# Designing a minibinder against Arabidopsis thioredoxin M4

The target was the thioredoxin domain of chloroplastic thioredoxin M4 from Arabidopsis thaliana, and the binder was a helical protein of 82 residues.

Target sequence: AAAVEVPNLSDSEWQTKVLESDVPVLVEFWAPWCGPCRMIHPIVDQLAKDFAGKFKFYKINTDESPNTANRYGIRSVPTVIIFKGGEKKDSIIGAVPRETLEKTIERFLV

Starting binder: SMSEEELEELADEMEEILEEYKNGELSKEEFKEEMKEAVKETGKPLEEYVDWFFDNPDVDDIKKNEMYEHSFLVNLLALAQQ

Folding the sequences together gives this model.
Amino acid sequence: AAAVEVPNLSDSEWQTKVLESDVPVLVEFWAPWCGPCRMIHPIVDQLAKDFAGKFKFYKINTDESPNTANRYGIRSVPTVIIFKGGEKKDSIIGAVPRETLEKTIERFLV
Amino acid sequence: SMSEEELEELADEMEEILEEYKNGELSKEEFKEEMKEAVKETGKPLEEYVDWFFDNPDVDDIKKNEMYEHSFLVNLLALAQQ
Repeated sequence: AAAVEVPNLSDSEWQTKVLESDVPVLVEFWAPWCGPCRMIHPIVDQLAKDFAGKFKFYKINTDESPNTANRYGIRSVPTVIIFKGGEKKDSIIGAVPRETLEKTIERFLV
Repeated sequence: SMSEEELEELADEMEEILEEYKNGELSKEEFKEEMKEAVKETGKPLEEYVDWFFDNPDVDDIKKNEMYEHSFLVNLLALAQQ
């Protein structure tokens, strides 16, 4: 449906979807056992709708994609990382309020 | 809200409780109850988060999964800060 969940990436999609993106990208690192991750999933879904066309949003399951998790030193979930121009620009650790995520997104729209 | 000193004390206490569990000094039930006691003084509904965490069928793997344990602590402290 039109209000679909943010897509889940695999290790193989990382280069093209995140690093080669023509707009900034927010990636949520998560795991199935992570309750706080489930608390923020609908928040991230709504942000994806609110910033459609200006920002891309993905999530990546650390249990299924350990190479990417290791590459970025993920030690806890949820961890959100912002990418722009193929570079990591910022990270947010833990289940934070929507306002924190939104303010971080807004810093990279320009 | 909690002062920086109060948050540091909570974090230290939680790490000690976790270490006692990992060393076999606490049963799973004792670990849960000590975590609930540690968060009680925050005045926030964090005991429910502890209950929810221990209802997860994968909780017995906390001794074997550093990401699981770091995620538990990080998220509990983040919620306590709010």

The target site comprised the loop around W33, a helical stretch containing G35, P36, R38 and M39, and the segments I74–P78 and I93–P97. The starting binder engaged it mainly through helix 4, where S71 hydrogen-bonded to the backbone of target V77, and N75 to that of target V77 and A95.

All structures and outcomes reported here were computational predictions, not experimental measurements. Each variant carried binder substitutions made on the incumbent, the best design up to that point, and was compared with it.

## 1. H70R + A78V

The calculation favored H70R + A78V, which became the incumbent. Binder A78 had only grazed target A95, whereas the larger valine rested against target V96. Binder R70, like the histidine, lay against target R75, although the two arginines shared a positive charge. Added hydrophobic contact may have helped, but neither substitution was tested alone.

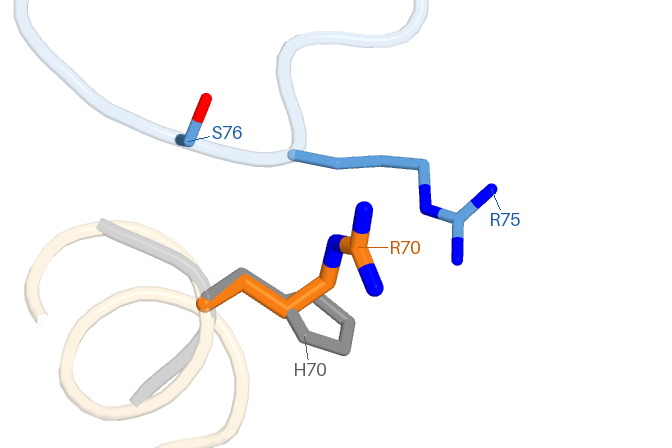
H70R beside target R75 and S76, with the old side chain gray, the new one orange and target residues blue. In every panel, a dashed line is a polar contact in that particular model; the text counts only contacts that most of the models share.

## 2. Y21F + E48K + D60E + Y68K

Y21F + E48K + D60E + Y68K was favored and carried forward. Of these binder positions, only 68 consistently met the target, lying against its W33 as either tyrosine or lysine. Lysine's methylene chain can cover an indole ring, but keeping a contact did not explain the gain.

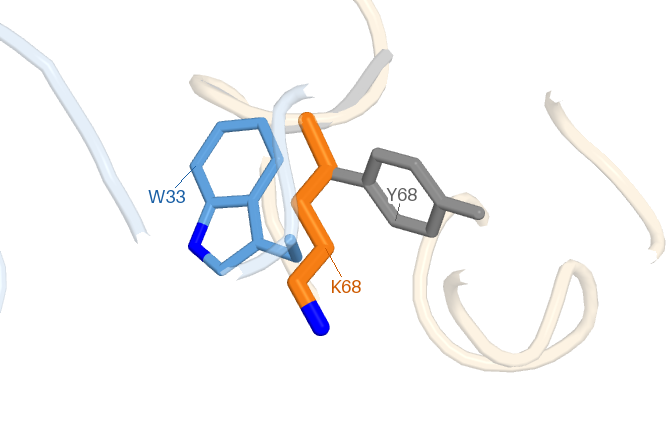
Y68K beside target W33.

## 3. E34K

E34K left the calculated result essentially unchanged, and the incumbent stayed. This charge reversal in binder helix 2 had no persistent target contact before or after. Elsewhere, binder R70 stopped resting against target R75, at no evident cost.

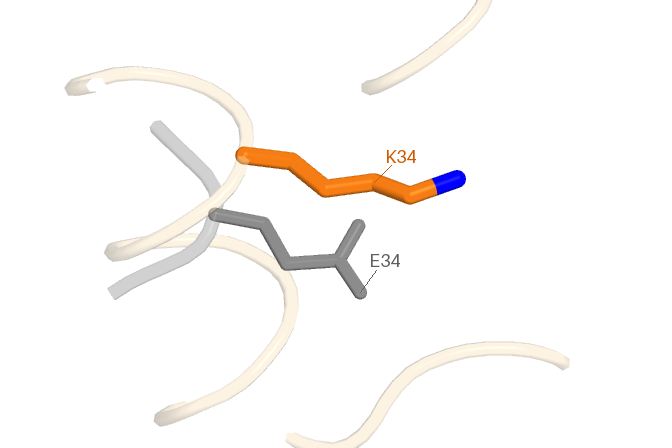
E34K, with no target residue near enough to draw.

## 4. Y49Q + S71F + N75I

Y49Q + S71F + N75I was strongly disfavored and discarded. The variant could not be placed reliably on the target. Binder Y49 had made no lasting contact in the incumbent, but S71 and N75 had hydrogen-bonded to the target backbone. Phenylalanine and isoleucine side chains cannot form those bonds, a likely reason for the loss.

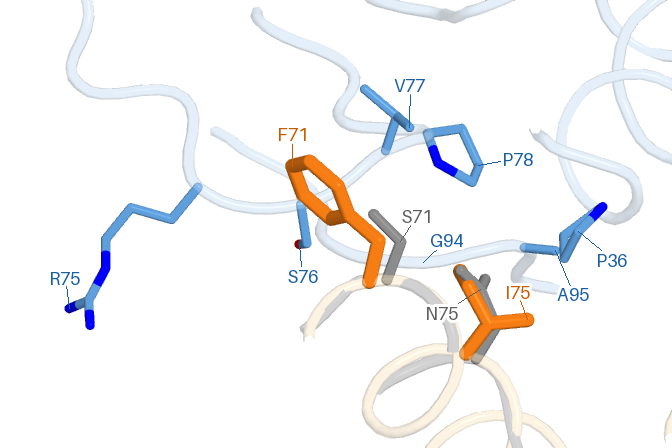
S71F and N75I overlaid on the earlier pose, with target P36, R75–P78, G94 and A95.

## 5. E66Q + S71A + L79K

The calculation disfavored E66Q + S71A + L79K, so the incumbent stood. Binder A71 still met target W33 but lost serine's contacts with target S76 and V77, including the backbone hydrogen bond. Binder Q66 gave up a faint contact with target R75, while K79 skimmed target M39 and A95 as leucine had. Although binder M67 gained contact with target R75, the missing hydroxyl plausibly mattered more.

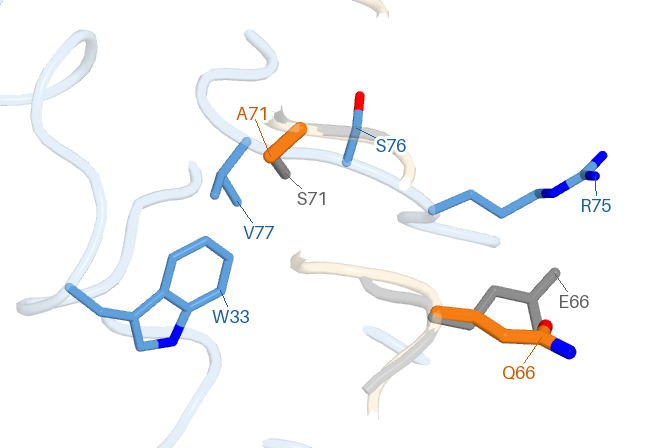
S71A and E66Q with target W33, R75, S76 and V77.

## 6. K68Y + R70P

K68Y + R70P was heavily disfavored and dropped. Binder K68 and R70 had rested on target W33 and R75, respectively, but the variant gave no dependable binding arrangement. Tyrosine had been accommodated at 68 earlier, so suspicion fell on proline, which lacks a backbone amide hydrogen and could distort helix 4.

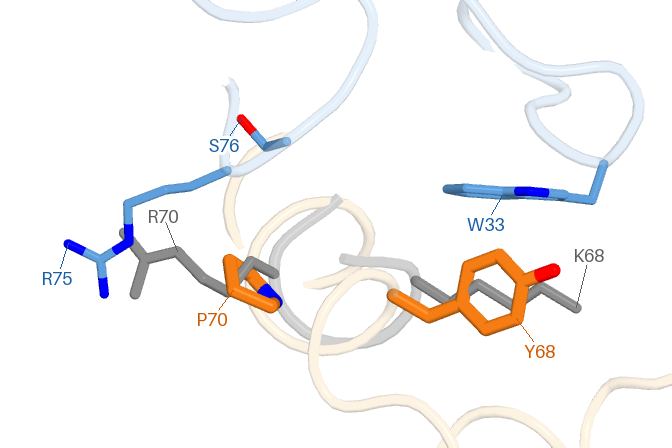
K68Y and R70P overlaid on the earlier pose, with target W33, R75 and S76.

## 7. P57V + R70Y + V74F

The incumbent was favored over P57V + R70Y + V74F and was retained. In a binder loop, V57 touched target W33 more lightly than proline had. Binder Y70 kept contact with target R75 without the charge repulsion, and F74 pressed on target S76 and I93, which valine had only brushed. These contacts offered no clear cause for the decline.

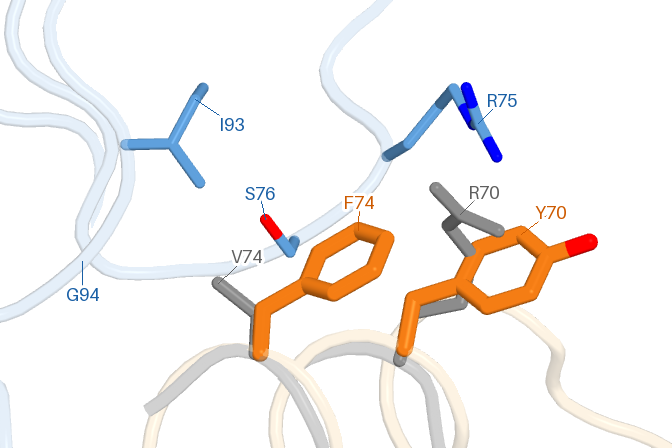
R70Y and V74F with target R75, S76, I93 and G94.

## 8. L10F + E41K + I62G

L10F + E41K + I62G, favored by the calculation, became the incumbent. These positions, in binder helices 1, 2 and 4, made no sustained target contact in either form. Elsewhere, binder N56 gained contact with target W33, and binder M67 with target R75, suggesting an indirect adjustment in how the helices sat.

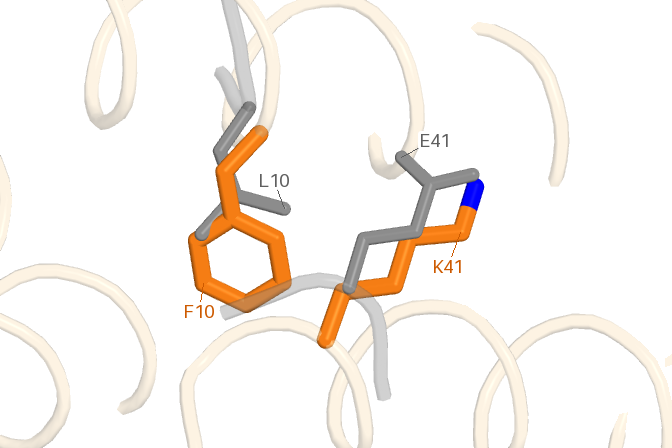
L10F and E41K, with no target residue near enough to draw.

## 9. N56L + K68E + R70E

N56L + K68E + R70E was strongly disfavored and set aside. Binder position 56 moved from target W33 to R38 and M39. Binder E68 kept target W33, adding a backbone-to-backbone hydrogen bond with it, contact with target G35 and a salt bridge to target R38. However, E70 lost arginine's contacts with target R75 and S76, including a hydrogen bond to the R75 backbone, and binder Y49 left target P36. The binder apparently slid into a poorer arrangement despite its new polar contacts.

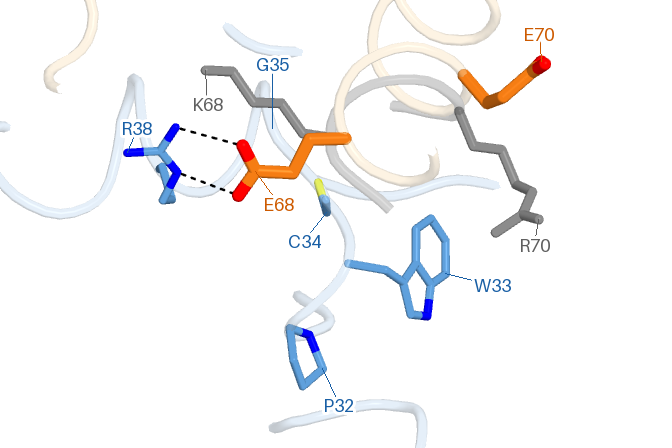
K68E and R70E, with the old binder overlaid on the new pose, beside target P32–G35 and R38.

## 10. Y49R + R70K + L79R

The calculation sharply disfavored Y49R + R70K + L79R, leaving the incumbent in place. The variant's position on the target was uncertain. Binder Y49 had covered target P36 and M39, and L79 had grazed target A95, so the arginines probably brought charge against nonpolar surface. Binder K70 kept its charge but may not have reproduced arginine's hydrogen bond to the target R75 backbone.

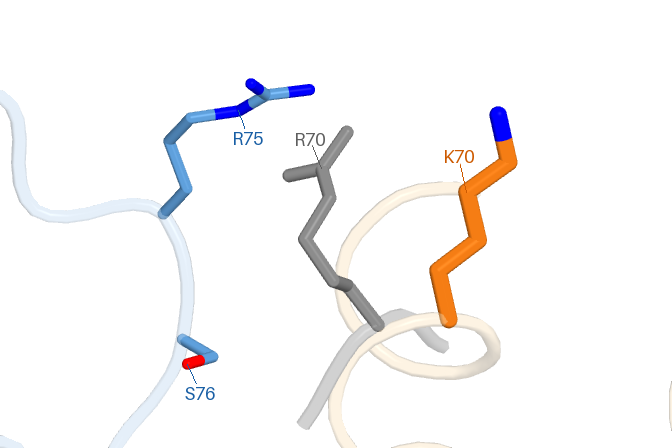
R70K overlaid on the earlier pose, with target R75 and S76.

## 11. L79F

L79F alone was disfavored and was not kept. Late in binder helix 4, leucine had scarcely reached target A95, whereas phenylalanine lay against target P36, M39 and A95. Neighboring binder V78 lost contact with target G94, so the ring may have gained its contacts by disturbing the helix's fit.

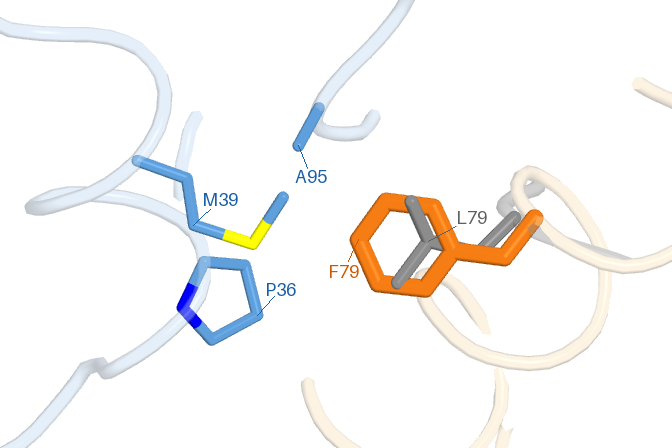
L79F with target P36, M39 and A95.

## 12. Y49M + K64H + R70L + N75R

Y49M + K64H + R70L + N75R was disfavored by a wide margin and discarded. No trustworthy complex emerged. Binder K64 had only brushed target D63, but Y49 had covered target P36 and M39, and R70 and N75 had hydrogen-bonded to the target backbone. Replacing compact asparagine with long, charged arginine was one plausible cause among several.

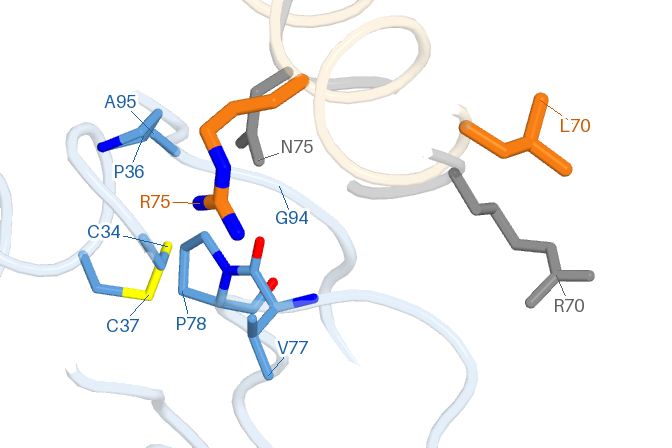
N75R and R70L overlaid on the earlier pose, with target C34, P36, C37, V77, P78, G94 and A95.

## 13. P57V

On its own, P57V was favored by the calculation and became the incumbent. The binder's loop proline no longer had a regular target contact, while valine lightly touched target W33. Binder W52 gained target R38 and binder L79 gained target M39, although binder N56 left target W33. A more flexible loop may have let neighboring helices settle. The loss in variant 7 therefore probably reflected its other substitutions or its different background.

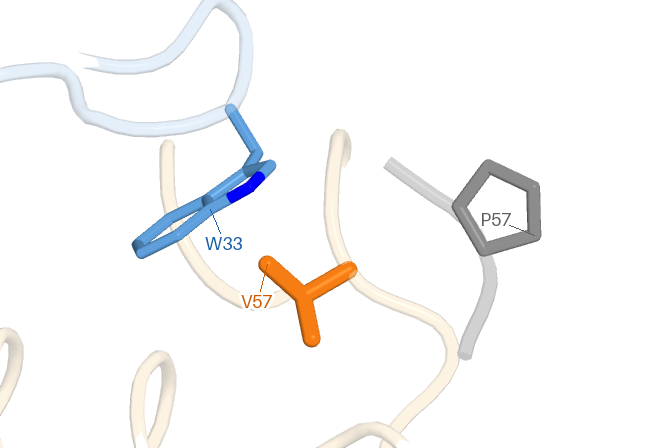
P57V beside target W33.

## 14. W52G + K68I + R70E + N75T

The incumbent held against W52G + K68I + R70E + N75T, which was strongly disfavored. The variant found no reliable placement. Glycine removed the ring of binder W52, which had met target G35 and R38 and hydrogen-bonded to the target W33 backbone. Threonine was probably too short to reproduce binder N75's bonds. The side chains facing target W33 and R75 from positions 68 and 70 also changed, so no single cause was isolated.

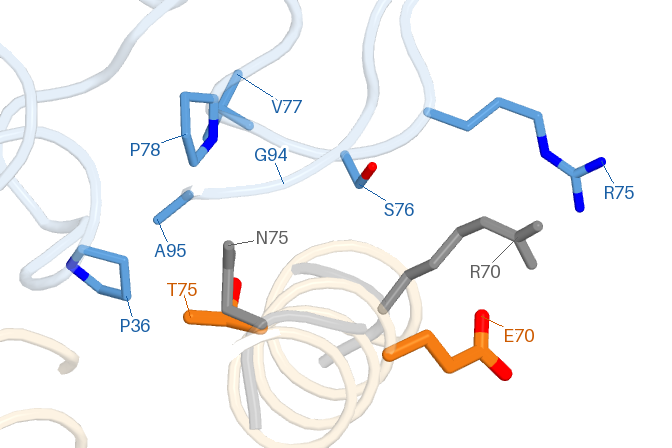
N75T and R70E overlaid on the earlier pose, with target P36, R75–P78, G94 and A95.

## 15. Y49V + M67Y + N75Y + Q82E

Y49V + M67Y + N75Y + Q82E was heavily disfavored and dropped. Its binding geometry remained unresolved. Rigid tyrosines may have fitted poorly where binder M67 had nestled against target W33, I74 and R75 and where binder N75 had bonded to backbone. Binder V49 offered less reach toward target P36 and M39, and E82 added charge where glutamine had met target A95 and P97.

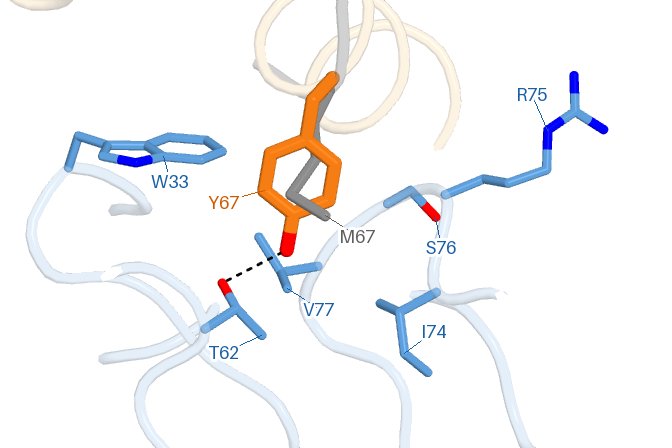
M67Y with target W33, T62 and I74–V77.

## 16. M2L + E37K + R70D + L73I

The calculation disfavored M2L + E37K + R70D + L73I, and the incumbent remained. Binder positions 2, 37 and 73 had no stable target contact before or after. Binder D70 only grazed target R75 and S76, where arginine had lain closely, suggesting that reach mattered more than complementary charge. Binder W52 also lost target R38, and binder L79 lost target M39.

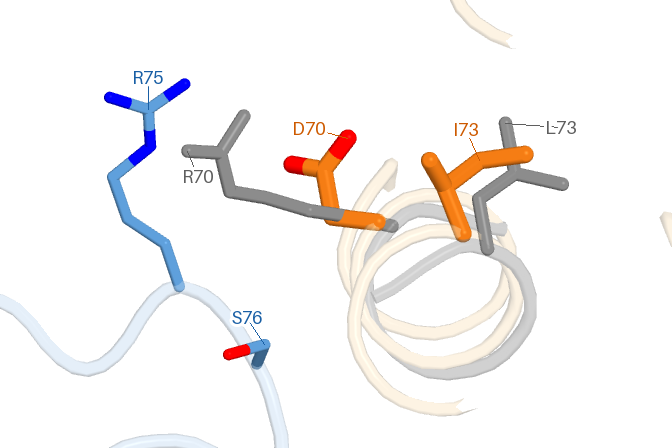
R70D and L73I with target R75 and S76.

## The final design

Variant 13 was the best overall, strongly favored over the start and with a confidently predicted interface. It carried L10F + Y21F + E41K + E48K + P57V + D60E + I62G + Y68K + H70R + A78V.

Final binder: SMSEEELEEFADEMEEILEEFKNGELSKEEFKEEMKEAVKKTGKPLEKYVDWFFDNVDVEDGKKNEMKERSFLVNLLVLAQQ

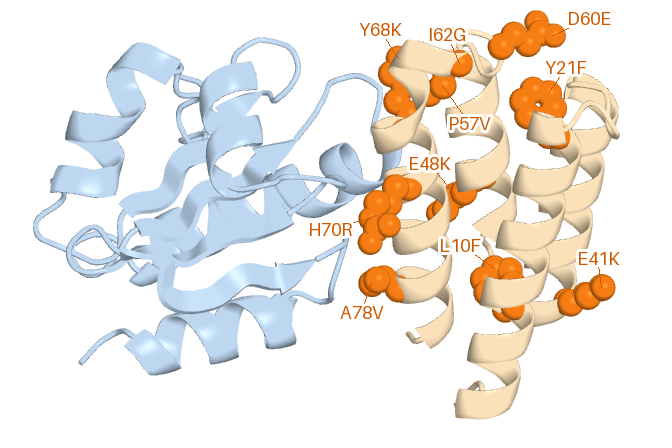
The final complex, with the target pale blue, the binder pale orange and side chains that differ from the start as orange spheres.

## What this target wanted from a binder

The predictions favored a helix presenting small polar side chains to the target backbone: binder S71 to target V77, and binder N75 to target V77 and A95. Every variant replacing either was disfavored, though always alongside other substitutions.

Around these, the favored design covered target W33 with flexible M67 and K68, target P36 and M39 with aromatic Y49, and target G35 and R38 with W52. Aliphatic binder V78 met target G94 and V96, L79 met target M39, and neutral Q82 hydrogen-bonded to the target A95 backbone. Arginine appeared to suit binder position 70 despite nearby target R75, although that preference was never isolated. Valine at loop position 57 helped in isolation, probably indirectly.

The predictions argued against phenylalanine at binder position 79 and, less directly, against proline within helix 4, acidic residues at 70, positive charge at 49 or 79, and bulky replacements at 71 or 75.